Minibinder substitutions against an Amycolatopsis YciI family protein

Target, the YciI family protein (possibly one domain of it): MFIVLIDYTAPVEEVDYLLADHAKWLDRHFGAGEFLAAGRRAPHSGCVIVTRPMPQVKLEAVLAANPIVQRRLAQFRIIEFNATRTAPELRLVNEALVV

Starting design, a 71-residue minibinder: SSEFSEEFIEIVKGFVLNGDIEPLEKALEDPKYRSMFEKIQIIKDDFKEDGYSDEEKAEYIEAFIEYLDRQ

Co-folded model of the target and the binder:
């Protein structure tokens, strides 16, 4: 699994023009079953995304195509972890239970 | 830099969208281009399975090559 941290590097006004495109990008990757959760960072100006297991190179390509990142108004960091403990709702991503 | 990325982006787009193999084969003589293309091949099947339009594929390829060039 991955935790993705997106940090906005531009004024909020510039980022705000892209929020509709950013939402469309989120919807695509939620629809593909790649993203599990996303939300606004507090107190920071940015976004957090929780993803299913996938090749990290694929996740990097997905993030590079984010409209805010692509326009160089944000940067991202990727944190990989093995989900060996999960709530019942998330058992399908529990790496102790999945081959 | 951006000039390097721009040339390779068009070569890879021509291959993926139109099957233009000859410019790609020449570019892959350079180890940097070959390394980038090997990573692009990893994600190629996901674009097909996810139902990406040709325009969407081109956008993802362009963004990914620019990202890789900065690493």
């Amino acid at each position: 699994m991955f935790i993705v941290l997106i940090d906005y590097t531009a004024p909020v006004e510039e980022v705000d023009y892209l929020l509709a495109d950013h939402a469309k990008w989120l919807d695509r990757h939620f629809g593909a079953g790649e993203f599990l959760a996303a939300g606004r960072r507090a107190p920071h100006s940015g976004c957090v995304i929780v993803t299913r297991p996938m090749p990290q190179v694929k996740l990097e390509a997905v993030l590079a195509a984010n409209p805010i990142v692509q326009r160089r108004l944000a940067q991202f960091r990727i944190i990989e972890f093995n989900a060996t403990r999960t709530a019942p709702e998330l058992r399908l991503v529990n790496e102790a239970l999945v081959v | 830099s951006s000039e390097f990325s721009e040339e390779f982006i068009e070569i890879v787009k021509g291959f993926v969208l139109n099957g233009d193999i000859e410019p790609l084969e020449k570019a892959l003589e350079d180890p940097k281009y070959r390394s980038m293309f090997e990573k692009i091949q990893i994600i190629k099947d996901d674009f097909k399975e996810d139902g990406y339009s040709d325009e969407e594929k081109a956008e993802y390829i362009e963004a990914f090559i620019e990202y890789l060039d900065r690493q």

The site centred on the target's helical residues V57, K58, E60, A61, V62, A64 and A65. Around them lay R28, H29 and Q70, also helical, the loop residues E34, P55 and R72, and F76 on a strand. The starting binder met this surface mainly through helix 3 (K39, I42, I43, D46) and helix 4 (E56, Y60, A63, F64, Y67, R70). All structures and outcomes here were computed, and none was measured. Each mutant was built on and compared with the working design, the best sequence up to that point, and substitutions always refer to the binder.

The first mutant, A63R with R70M, ranked worse than the starting design. Binder A63 had sat against the target's A64, A65 and Q70, while binder R70 lay against the like-charged target R72. The mutant could not be placed reliably, so its contacts were unknown. Arginine may have been too large for the space at 63, outweighing any relief of repulsion at 70.

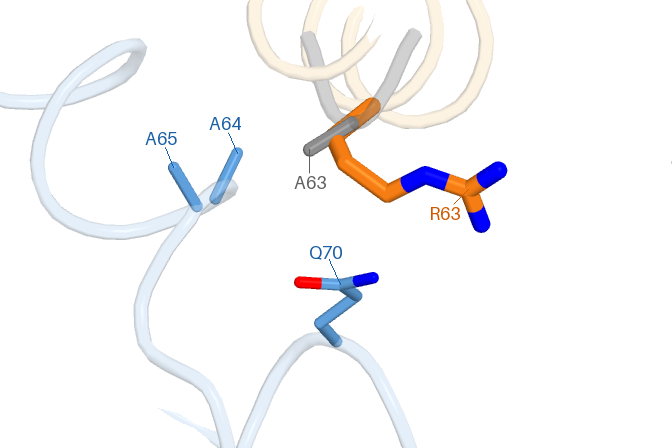
A63R beside target A64, A65 and Q70, with the old side chain in gray, the new one in orange and target residues in blue. These views use one predicted model apiece and draw its polar contacts as dashes; the text follows the consensus of the predictions, so the two can differ.

For I42H, A63D and F64M, the predicted effect was strongly negative. Binder I42 had touched target V57, and binder F64 had covered target V57, E60 and A61. No dependable binding mode emerged. Polar histidine beside a valine, a charge against the target's alanines and the loss of an aromatic ring were all plausible costs.

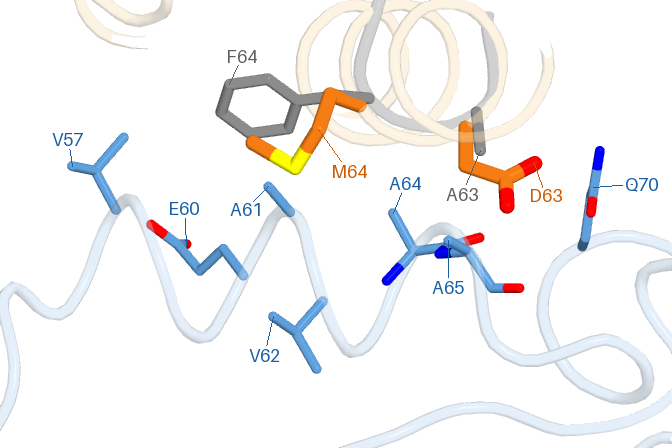
F64M and A63D, laid onto the earlier design's pose, with target V57, E60, A61, V62, A64, A65 and Q70.

I43L with F64Y ranked better and became the working design. Binder Y64 kept the phenylalanine's contacts and added a hydrogen bond to target E60, while binder Y67 lost its own bond to that residue. Binder L43 still touched target V57 but no longer K58 or A61. Binder K39 gained a salt bridge to target E60, and binder D46 reached target P55 and hydrogen-bonded to the K58 backbone. Tyrosine seemed well suited to a nonpolar patch edged by a carboxylate, although its effect was not isolated.

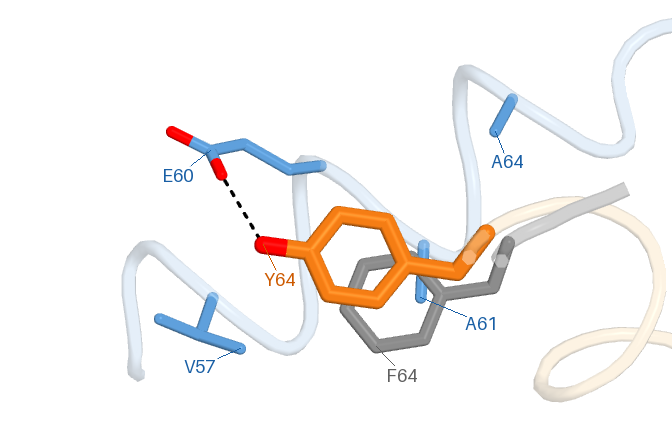
F64Y with target V57, E60, A61 and A64.

The mutant carrying D46S, Y60K and E66D was far superior by the score, and all three substitutions were carried forward. Binder S46 stayed against target K58 without the aspartate's backbone bond. Binder Y60 had hydrogen-bonded to target R28 and H29 and touched A65, whereas K60 rested on target V62. Binder D66 only grazed target R72, where E66 had made no lasting contact. Meanwhile binder Y52, in the loop between helices 3 and 4, traded target V62 for R28. Removing the ring at 60 may have let this loop settle better, but the contacts did not clearly explain so large a gain.

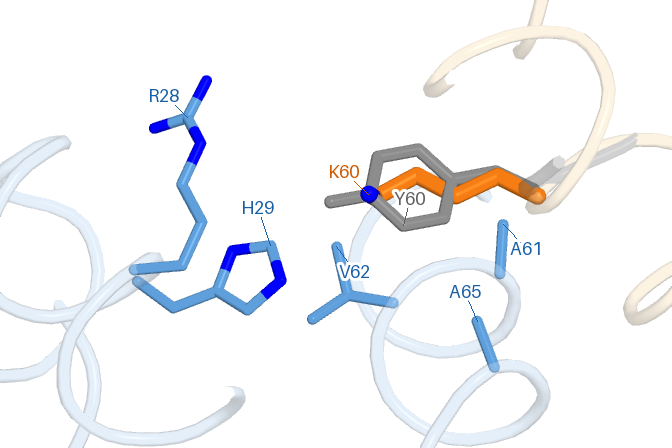
Y60K with target R28, H29, A61, V62 and A65.

L43V, Y52M, E56Y and Y64L together ranked much lower. In the working design, binder Y52 lay among target R28, H29, E34 and K58 and hydrogen-bonded to E34, binder E56 formed a salt bridge with target R28, and binder L43 touched target V57 and A61. The mutant's placement was uncertain. Its side chains could supply neither that salt bridge nor the tyrosine bonds to target E34 and E60, which probably contributed.

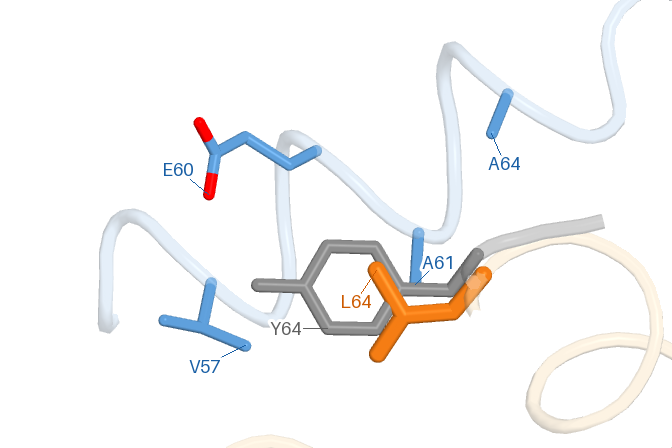
Y64L with target V57, E60, A61 and A64.

With D50S and K60M, the ranking was essentially unchanged, and the working design stayed. Binder S50 gave up a salt bridge to target K58 but also removed a negative charge near target E34, so the two effects may have cancelled. Binder M60 touched target A61 as well as V62. Its similar showing suggested that position 60 used the lysine's flexible hydrocarbon stem more than its charge.

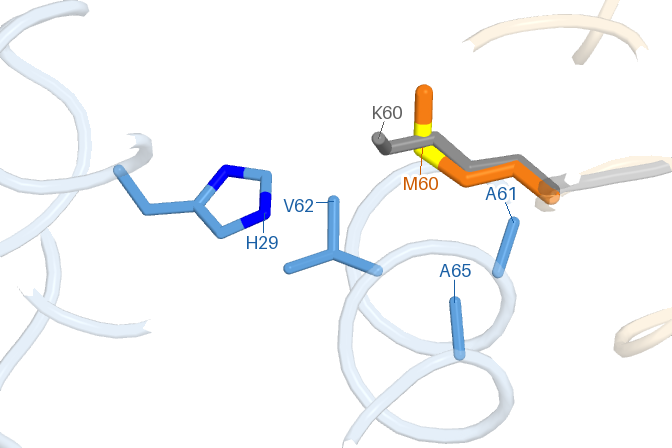
K60M with target H29, A61, V62 and A65.

F4Y, I40L and Q41E likewise left the ranking about level and were not kept. None of these positions, in binder helices 1 and 3, held a persistent target contact before or after.

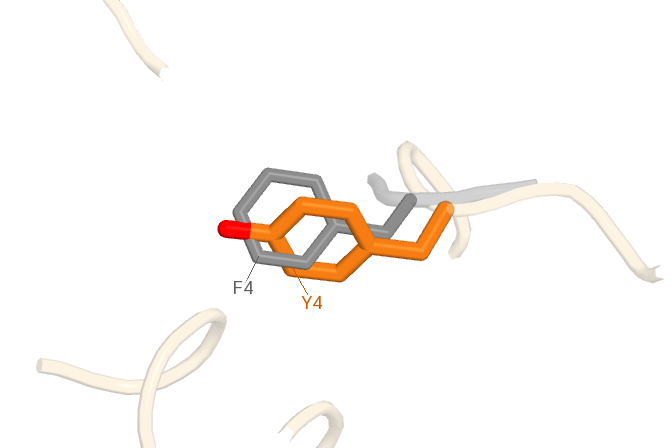
F4Y, with no target residue near enough to draw.

The combination of L43V, S46W and E56Q was expected to hurt. Binder V43 added a contact with target K58, and W46 spread across target H29, K58, A61 and V62. However, neutral Q56 lost the salt bridge to target R28, binder D50 lost its bridge to target K58, and binder Y52 lost its H29 contact and E34 hydrogen bond. The tryptophan may have crowded Y52, buying surface coverage at the cost of specific polar pairings.

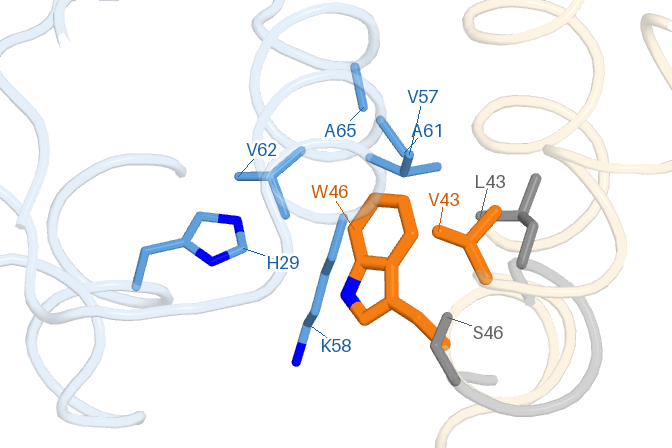
S46W and L43V, with the old binder laid onto the new pose, beside target H29, V57, K58, A61, V62 and A65.

K39E, Y52F, Y64H and R70Y produced a mutant far inferior by the score. Binder E39 still touched target V57 but put a negative charge near target E60. Binder F52 stayed at the same patch, exchanging target K58 for A32, and had no hydroxyl to offer E34. Binder H64 lost target V57 and the hydrogen bond to E60. Binder Y70 lay against target R72 without the former repulsion, but any benefit was apparently swamped.

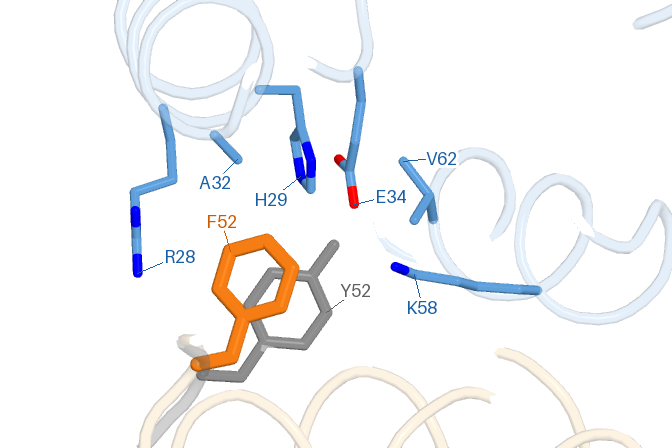
Y52F with target R28, H29, A32, E34, K58 and V62.

L43N with E56W also ranked far worse, and the prediction did not settle on a trustworthy complex. Asparagine put a polar group where leucine had met target V57 and A61, and tryptophan could not replace the glutamate's salt bridge to target R28. Either could have accounted for the drop.

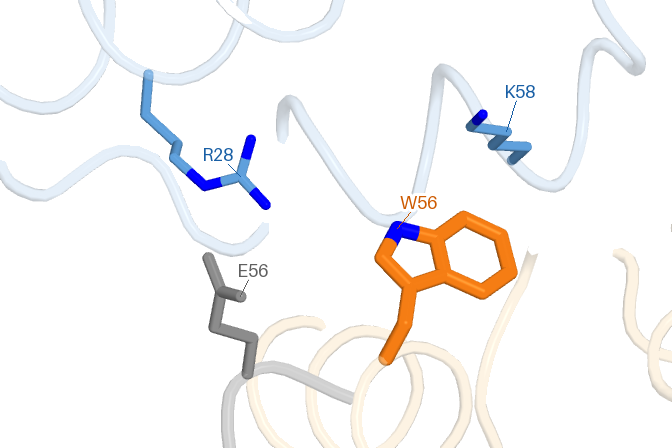
E56W, laid onto the earlier design's pose, with target R28 and K58.

The predicted effect of F15Y, F37K, E38T and F47Y was positive, and this mutant became the working design. None of the old side chains had engaged the target consistently, and among the new ones only Y47 brushed it, at A61. Binder L43 lost target A61, D50 lost its bridge to target K58, and Y67 lost target E60. The contacts did not explain the gain, which may have arisen within the binder's own fold.

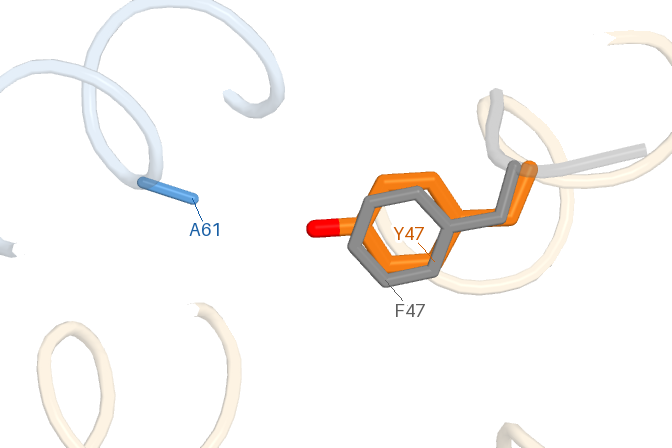
F47Y with target A61.

S46P, G51I, E56R and Y64Q ranked much lower, with no reliable docking. Proline could have distorted binder helix 3 beside target P55 and K58, and isoleucine could have strained the loop where glycine had skimmed target R28. Binder R56 replaced that arginine's salt-bridge partner with a like charge, and Q64 removed the ring over target V57, E60 and A61.

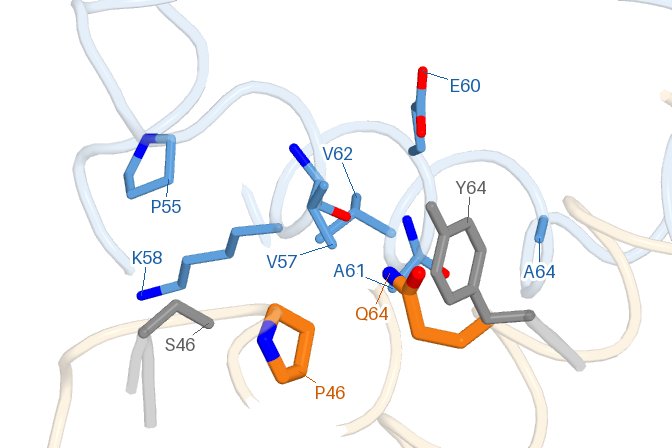
Y64Q and S46P, laid onto the earlier design's pose, with target P55, V57, K58, E60, A61, V62 and A64.

V12A with I21K made no appreciable difference to the ranking and was not adopted. Both positions, in binder helices 1 and 2, stayed off the interface. Binder L43 regained target A61 and D50 regained its bridge to target K58, suggesting that these contacts mattered little.

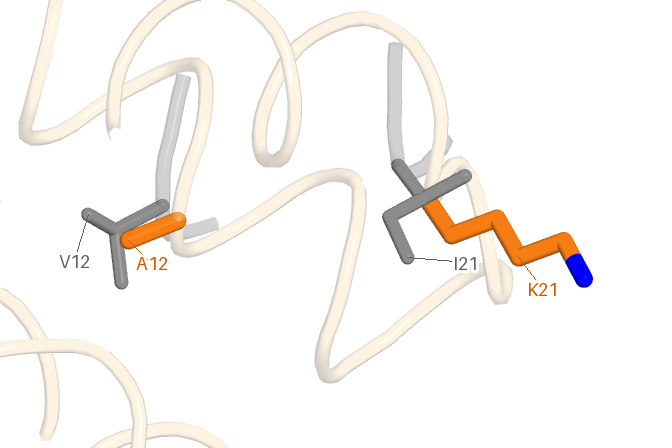
V12A and I21K, with no target residue near enough to draw.

S5G, G14N and I42T came out about even with the working design, which was retained. Positions 5 and 14 had no stable target contact. Binder T42, branched like isoleucine, still touched target V57, while binder K39 exchanged its V57 contact for a salt bridge to target E60.

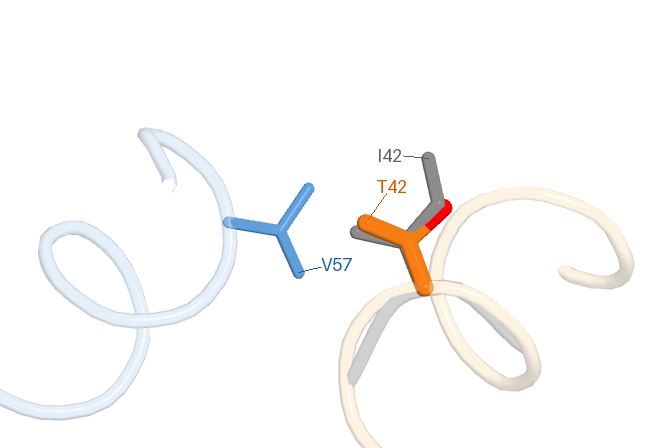
I42T with target V57.

Q41E with I42T was inferior by the score. Binder position 41 remained away from the target, and T42 again met target V57. Each substitution had appeared in a neutral mutant, and the contacts gave no reason for their poorer showing together.

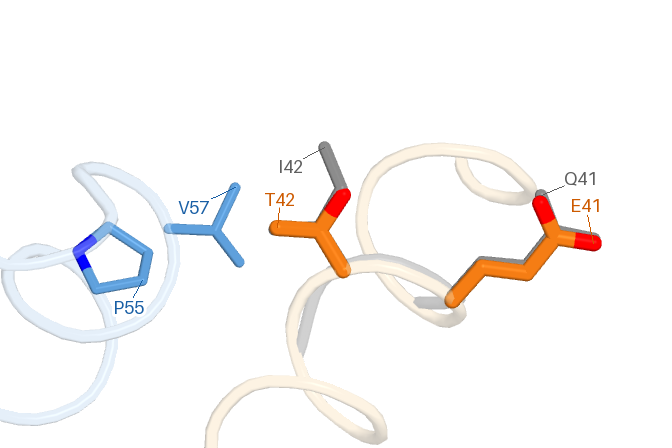
I42T and Q41E with target P55 and V57.

Q41E with D50S was expected to hurt badly. Binder E41 still made no regular contact, and S50 lost the aspartate's slight touch on target K58. Along helix 4, binder K60 lost target V62, A63 lost target Q70, and Y64 lost its hydrogen bond to target E60. These distant losses suggested a shift in the binder's seating, though its cause was unclear. Both substitutions had been tolerated in other combinations on the previous working design.

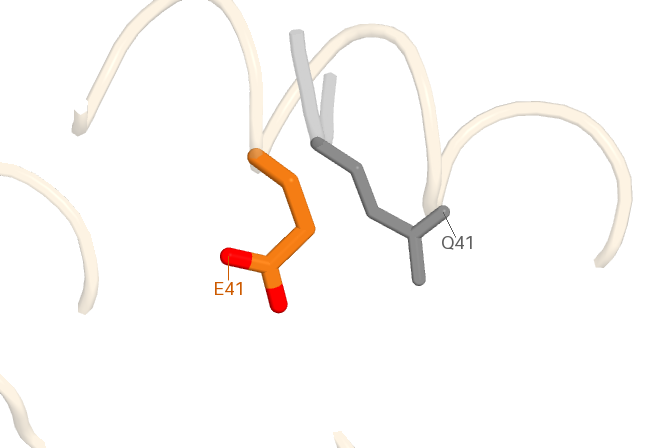
Q41E, with no target residue near enough to draw.

The best design overall carried F15Y, F37K, E38T, I43L, D46S, F47Y, Y60K, F64Y and E66D. It ranked far better than the start, and its interface was predicted with confidence.

Final design: SSEFSEEFIEIVKGYVLNGDIEPLEKALEDPKYRSMKTKIQILKDSYKEDGYSDEEKAEKIEAYIDYLDRQ

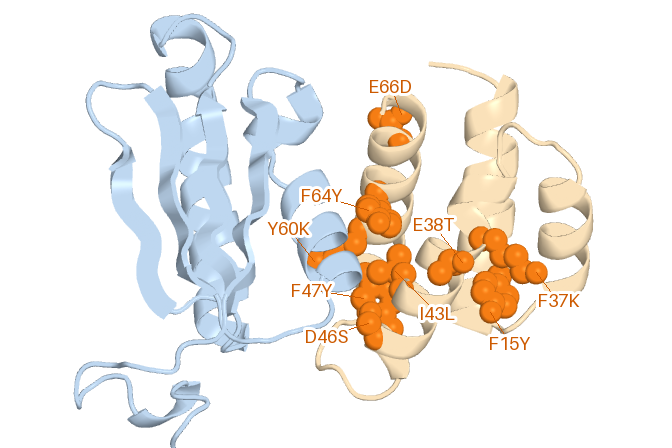
The final complex, with the target in pale blue, the binder in pale orange and side chains that differ from the start as orange spheres.

The predictions favored a binder that covered target V57 with the hydrocarbon of K39, I42 and L43 and placed polar partners around it. Binder Y64 covered target V57, E60 and A61 and hydrogen-bonded to E60, binder Y52 did similar work at target E34, and acidic E56 paired with target R28. The favored side chains were small at binder 46, against target P55 and K58, and at binder 63, against target A64, A65 and Q70. A flexible lysine or methionine suited binder 60 over target V62. Binder Y67 covered target A64 and F76, and R70 remained beside target R72 despite their like charges.

The predictions disfavored mutants that lost the acid at binder 56, the tyrosine at 52 or the six-membered ring at 64, as well as those with a charge at 63, tryptophan or proline at 46, or an acid at 39 near target E60. Because substitutions always came in groups, these preferences were inferences, and individual contributions remained uncertain.